The target is an acyl-CoA transferase from Alphaproteobacteria.

Target sequence: MPTPRETILTALADLLRTIPHAPVLRGEVLPERIPPAGLMILRDGNPGEPAVTLSPLTYHFQHRAELEVIVQSAMERDALFYALCAQIGAVIAADRTLRGLCDWVEPEGAEPVDLPVEGAASLKAGIIPIILHYATREPLV

Starting nanobody sequence: QLQLVESGGGLVQAGGSMRLSCAASRNLRHFTVGWHRQAPGKQRELVAKIYSTITDYADSVKGRFTISRDNTKNTVYLQMNSLKVEDTAVYYCAAQFGSIPYEYWGQGTQVTVSS

The two are predicted to dock like this:
Amino acid sequence: MPTPRETILTALADLLRTIPHAPVLRGEVLPERIPPAGLMILRDGNPGEPAVTLSPLTYHFQHRAELEVIVQSAMERDALFYALCAQIGAVIAADRTLRGLCDWVEPEGAEPVDLPVEGAASLKAGIIPIILHYATREPLV
Amino acid sequence: QLQLVESGGGLVQAGGSMRLSCAASRNLRHFTVGWHRQAPGKQRELVAKIYSTITDYADSVKGRFTISRDNTKNTVYLQMNSLKVEDTAVYYCAAQFGSIPYEYWGQGTQVTVSS
Repeated sequence: MPTPRETILTALADLLRTIPHAPVLRGEVLPERIPPAGLMILRDGNPGEPAVTLSPLTYHFQHRAELEVIVQSAMERDALFYALCAQIGAVIAADRTLRGLCDWVEPEGAEPVDLPVEGAASLKAGIIPIILHYATREPLV
Repeated sequence: QLQLVESGGGLVQAGGSMRLSCAASRNLRHFTVGWHRQAPGKQRELVAKIYSTITDYADSVKGRFTISRDNTKNTVYLQMNSLKVEDTAVYYCAAQFGSIPYEYWGQGTQVTVSS
């Protein structure tokens, strides 16, 4: 059985996958080609130090997942980047609890960077922290 | 575009200390920042790197060098203690955003350790 933490991260990835055309990867290596609609890479990030309550013993996390957003286009790069960020915000706003798996899901703003690539099409990349508020009965799950 | 400017290099006697600074033109949130060095006739090597609060060091400098950052000043520091003649090199600051395999580089600052 997946842990609560893995279940929540999977649900977040699945929510983000409702955004059309731009794929969502879990975890990994930047592919050699960036898809034309852009690319999202969800990183597990840092669960952080939980706040602990008693009666019953409960571990409350503000888990900082990180969503990398990467766009490469010669002509419409900036517009595509900000449109993708807006879609990310919109799908999260439509489901702030991941269908009840979290107490709250809060994206933070990103400051993007432009990365020159030898050749023509430069990358625009940003990292959107997504704060997952959830509680567990154990600190490692 | 990110610009990195190193400062603080110079001449120092063996056993001495020196602090290098890498000033960035914007905040370094989500960057991995590293100090590299290149001695004459040698390949450039990573000396230390920092991401958030996590640091890592080359074996040759562990215990003597400390990397740190001040987010309010967009600056990363390399504190170099117990300097040896073999630490003589041009020191470069480099920054990598997220997992993207591109680095921004500074122009370097010379550190010379005399015996």

All structures and binding effects described here are computed predictions, not experimental findings.

The first step makes Phe97Met in the binder's CDR3 (numbering is sequential along each chain). Phe97 rests against the target's strand residues Val113, Ala125, Gly126 and Ile127. The substitution leaves the nanobody a much weaker predicted binder, and the starting design remains the parent. The variant has no reliable pose, suggesting that a flexible chain cannot replace a flat ring on this nonpolar patch.

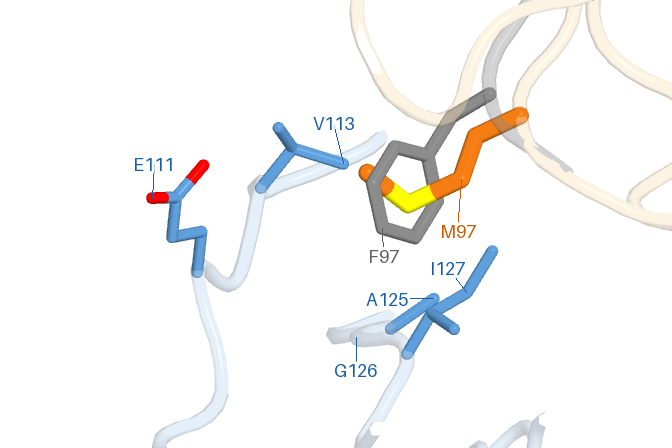
Phe97Met near target Val113, Ala125, Gly126 and Ile127, with the old side chain gray, the new one orange and target residues blue. Each close-up shows one of several predicted models, with close polar atoms joined by dashes; some don't hold up in repeat predictions, and the text doesn't count them.

Step two puts a small amide on the same patch with Phe97Asn. The computed verdict is strongly detrimental. No dependable binding mode emerges, plausibly because asparagine covers less surface and is costly to withdraw from water.

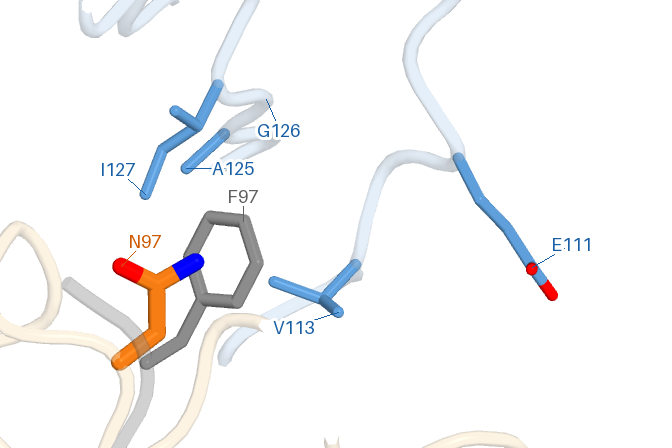
Phe97Asn laid onto the parent's pose, by target Val113 and Ile127.

Step three combines Ser99Lys/Tyr102Trp in CDR3. Ser99 hydrogen-bonds to target Arg43 and Glu68, while Tyr102 lies against target Leu115, Val117 and Leu123. This variant is predicted to bind far more weakly than the parent. It cannot be placed with confidence; either larger side chain might crowd the interface, and their effects are not separable.

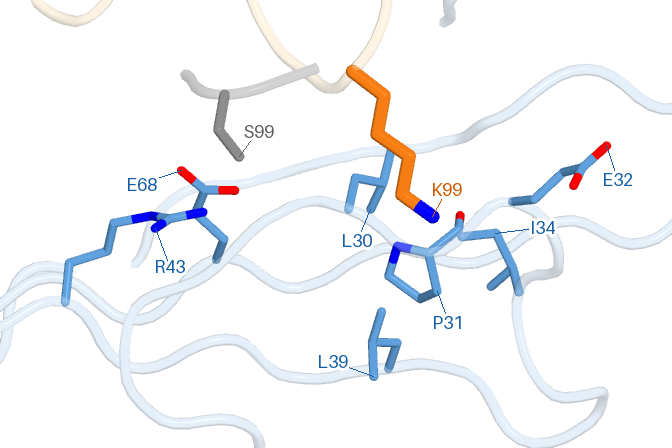
Ser99Lys laid onto the parent's pose, by target Leu30, Arg43 and Glu68.

Step four is Phe97Met/Tyr104Asn. Phe97 covers the nonpolar patch, and Tyr104, also in CDR3, contacts target Leu115 and hydrogen-bonds to the backbone of target Asp114. Prediction places the pair far below the parent. The pose is again uncertain. Since Phe97Met alone is so damaging, little can be inferred about position 104.

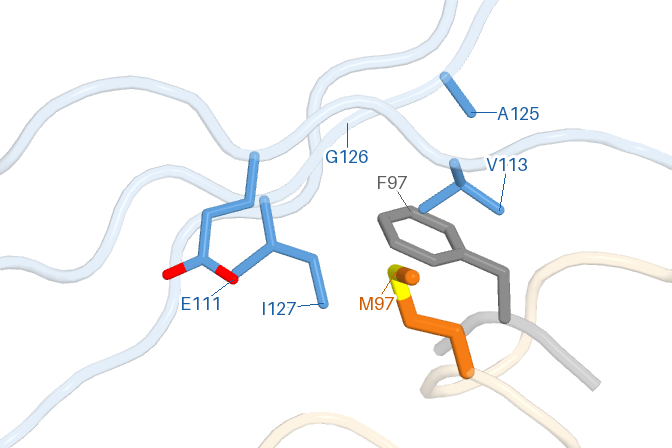
Phe97Met beside target Val113, Ala125, Gly126 and Ile127.

Step five makes His30Leu/Gly98Leu. His30 in CDR1 leans on target Ile127, and Gly98 in CDR3 just grazes target Glu68 and Ile127. The pair leaves the nanobody a weaker binder in the model. No clear pose results. There may be no room for a side chain at position 98, although either substitution could be responsible.

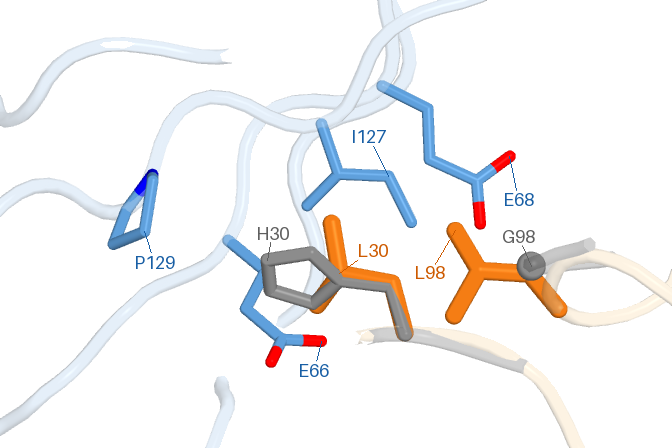
His30Leu/Gly98Leu laid onto the parent's pose, by target Glu66, Glu68 and Ile127.

Step six, Tyr102Ile, replaces the ring lying against target Leu115, Val117 and Leu123. The predicted effect is beneficial, and the variant becomes the parent. Ile102 only brushes Val117 and Leu123, but binder Phe97 now reaches Leu115 and binder Ile100 reaches Leu123. Binder Tyr104 moves its hydrogen bond from the backbone of target Asp114 to that of Pro116, and binder Arg26 stops packing against target Glu111. The smaller side chain may let neighboring CDR3 residues settle closer.

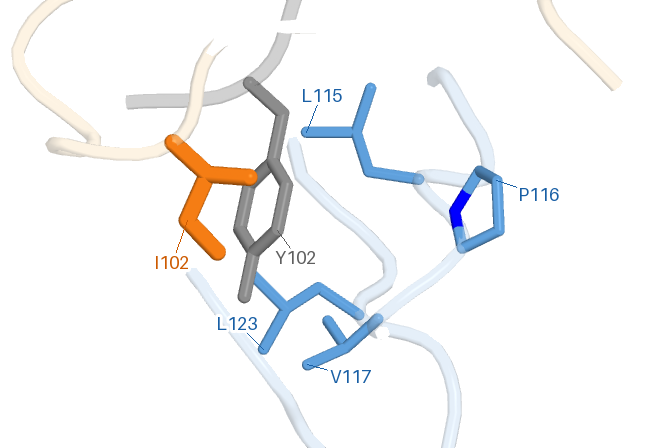
Tyr102Ile beside target Leu115, Pro116, Val117 and Leu123.

Step seven, Phe31Trp, enlarges a CDR1 ring that sits on target Val113. This variant is a stronger predicted binder than the parent and replaces it. Trp31 makes only light contact with target Val113 and Leu115. Binder Tyr51 gains packing against target Glu66, while Phe97 gives up target Leu115 and Tyr104 gives up target Pro116. These contacts do not clearly explain the gain.

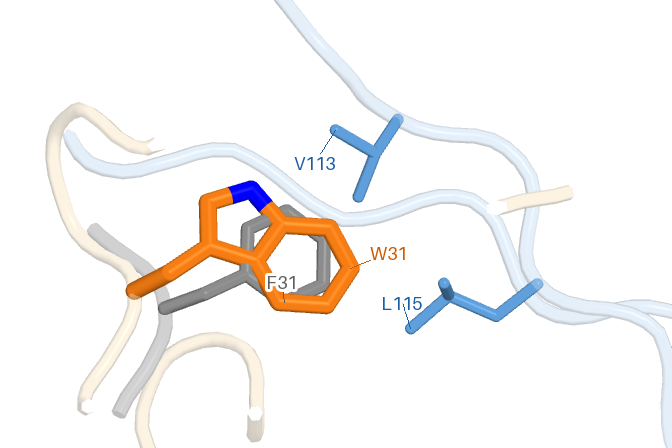
Phe31Trp beside target Val113 and Leu115.

Step eight applies Phe97Met to the new parent, in which Phe97 still covers target Val113 and Ala125 through Ile127. The model places it far below the parent. Once more there is no reliable pose, so the substitutions at positions 31 and 102 apparently do not make this ring dispensable.

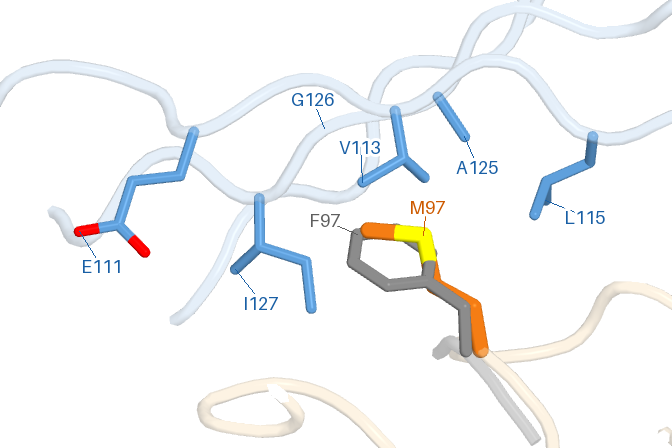
Phe97Met beside target Val113, Leu115 and Ile127.

Step nine, Phe97Asp/Tyr104Leu, replaces that same ring along with the tyrosine resting on target Leu115. It leaves the nanobody with much weaker predicted binding. The variant finds no convincing pose. Burying a carboxylate on the nonpolar patch is a likely cost, though the share of each substitution is unknown.

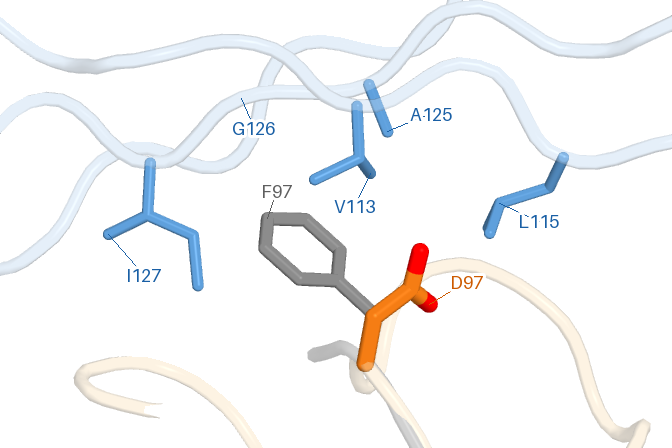
Phe97Asp laid onto the parent's pose, by target Val113, Ala125 and Ile127.

Step ten is Ser99Thr. In this parent, Ser99 touches target Glu28 and hydrogen-bonds to target Glu68 through both backbone and side chain. The computed verdict is detrimental. Thr99 keeps both bonds and presses against target Arg43 and Glu68, but binder Ile100 loses contact with target Ile70. The added methyl group may nudge the loop out of position.

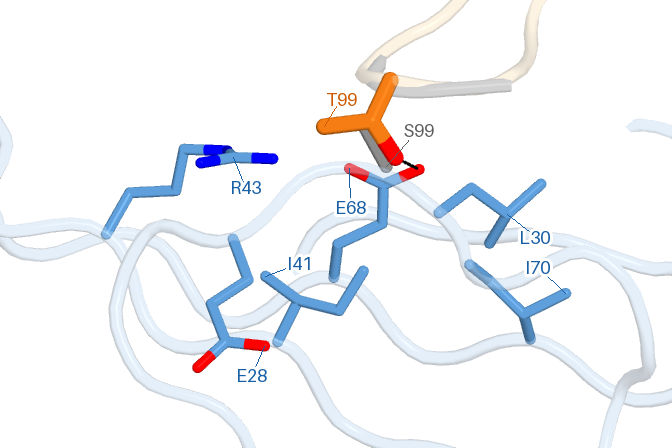
Ser99Thr beside target Glu28, Arg43, Glu68 and Ile70.

Step eleven makes Tyr51Lys/Ile100Leu. Tyr51 in CDR2 hydrogen-bonds to target Arg43 and Glu66 and lies against the latter, while Ile100 nestles among target Ile70, Leu115 and Leu123. The variant is expected to bind far more weakly than the parent. Lys51 forms a salt bridge with Glu66, Leu100 trades Leu123 for target Leu30, and binder Ser99 gains a bond to Arg43. Loss of the ring, altered branching at position 100, or both may outweigh the new polar contacts.

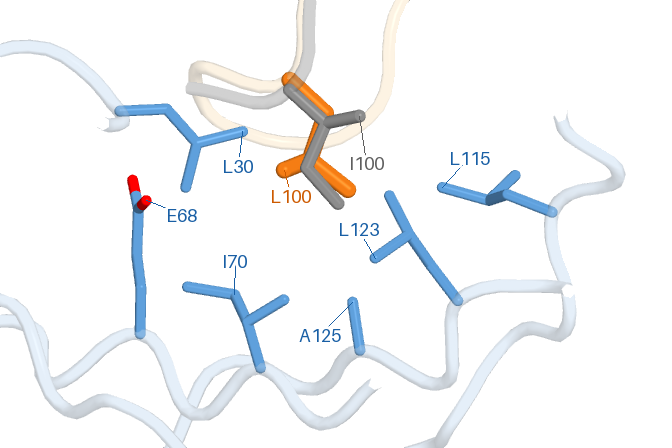
Ile100Leu beside target Leu30, Ile70, Leu115 and Leu123.

Step twelve is Arg26Met/Phe97Trp. Arg26 in CDR1 contacts target Val113, part of the patch beneath Phe97. Prediction places the pair about level with the parent, which is retained. Met26 scarcely reaches Val113, whereas Trp97 covers the patch and extends to target Glu68 and Leu115. Binder Tyr104 regains target Pro116, but Tyr51 loses target Glu66 and Ile100 loses Leu115. A larger ring seems to be tolerated in this pairing, with gains and losses perhaps cancelling.

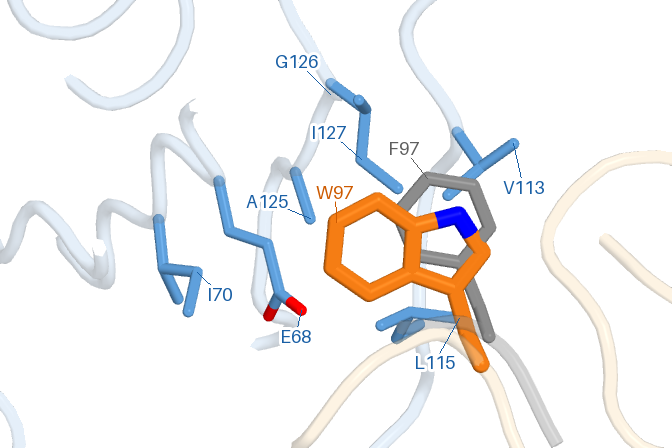
Phe97Trp beside target Glu68, Val113, Leu115 and Ile127.

Step thirteen, His30Val, changes the CDR1 residue leaning on target Ile127. It leaves the nanobody a weaker predicted binder. Val30 touches the same residue, so the contacts offer no explanation; a side chain that branches close to the backbone may suit this loop poorly.

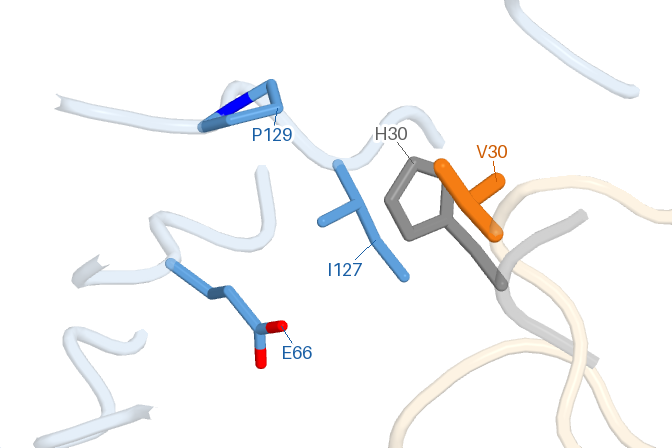
His30Val beside target Glu66, Ile127 and Pro129.

Step fourteen, His30Gly/Ile54Asn, removes the side chain on target Ile127 and changes a CDR2 residue with no consistent target contact. The predicted effect is beneficial, and both substitutions pass into the parent. Gly30 only skims Ile127, and Asn54 lightly touches target Asn46. Glycine may relax CDR1, or asparagine may better suit an exposed position, but neither can be credited alone.

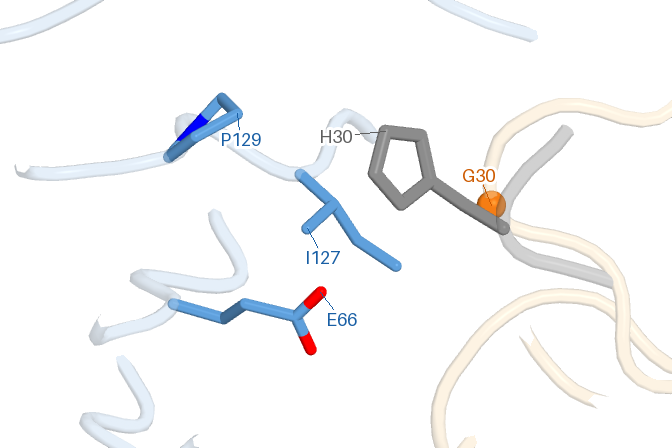
His30Gly beside target Glu66, Ile127 and Pro129.

Step fifteen, Ile100Asn, replaces the side chain lodged among target Ile70, Leu115 and Leu123. This variant is a much weaker predicted binder than the parent. It has no trustworthy pose, probably because these hydrocarbon side chains offer an amide no hydrogen-bonding partner.

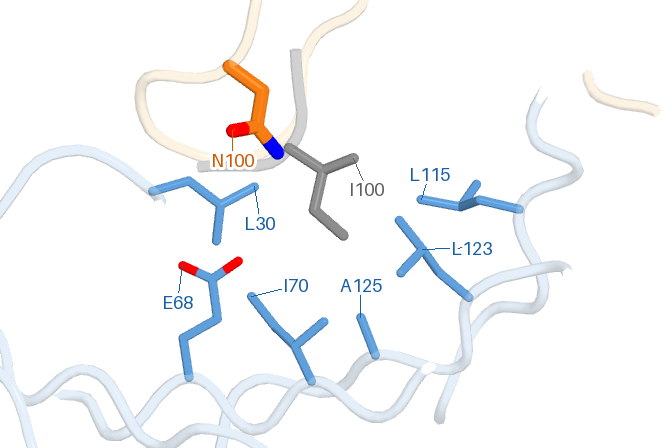
Ile100Asn laid onto the parent's pose, by target Ile70, Leu115 and Leu123.

Step sixteen, Ser99Glu, alters the serine hydrogen-bonded to target Glu68. The model places it below the parent. Glu99 keeps the backbone bond, contacts target Ile41 and forms a salt bridge with target Arg43, but the side-chain bond to Glu68 is gone. That loss, with two carboxylates now close together, may cost more than the salt bridge returns.

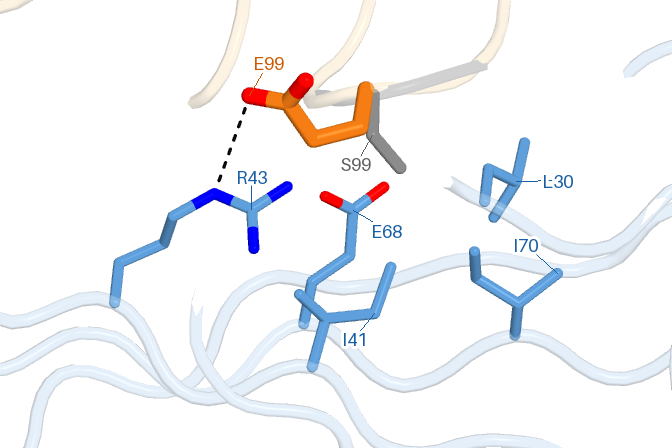
Ser99Glu beside target Ile41, Arg43 and Glu68.

Step seventeen, Tyr51Arg, replaces the ring that lies against target Glu66 and hydrogen-bonds to it. The substitution leaves the nanobody with weaker predicted binding. Arg51 forms a salt bridge with Glu66 but also approaches target Arg43, and repulsion there, together with lost ring packing, probably offsets the attraction.

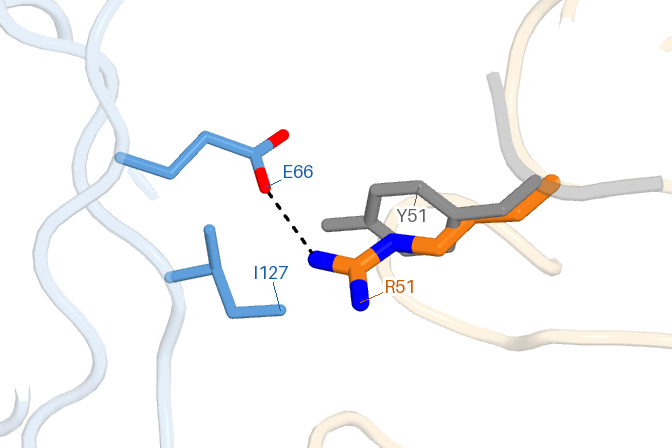
Tyr51Arg beside target Glu66 and Ile127.

The best-ranked design is the parent from step fourteen, carrying His30Gly/Phe31Trp/Ile54Asn/Tyr102Ile. It is predicted to bind far better than the start, with an interface modelled at moderate confidence.

Final sequence: QLQLVESGGGLVQAGGSMRLSCAASRNLRGWTVGWHRQAPGKQRELVAKIYSTNTDYADSVKGRFTISRDNTKNTVYLQMNSLKVEDTAVYYCAAQFGSIPIEYWGQGTQVTVSS

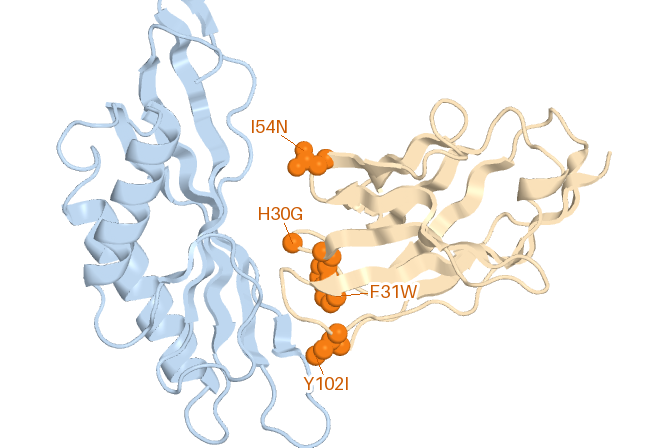
The whole final complex, with the target pale blue, the binder pale orange and side chains that differ from the start as orange spheres.

The predictions favor a binder that covers the target's nonpolar strands with CDR3. Position 97 calls for an aromatic ring over target Val113 and Ala125 through Ile127, and position 100 for a hydrophobic side chain, isoleucine in the best design, against target Ile70, Leu115 and Leu123. Tryptophan is preferred to phenylalanine at position 31, where it finally rests on target Val113 and Leu115. Binder Pro101 and Tyr104 extend the packing to target Leu30 and Leu115, and Arg26 pairs with target Glu111, though none of the three is tested alone.

At the charged part of the site, the predictions favor neutral hydrogen-bond donors: Ser99 for target Glu68 and Tyr51 for target Glu66. They also prefer isoleucine to tyrosine at position 102, and glycine at 30 together with asparagine at 54. They disfavor non-aromatic residues at 97, a polar residue at 100, valine at 30, added bulk at 99, and charges at 51 or 99, even where a salt bridge forms.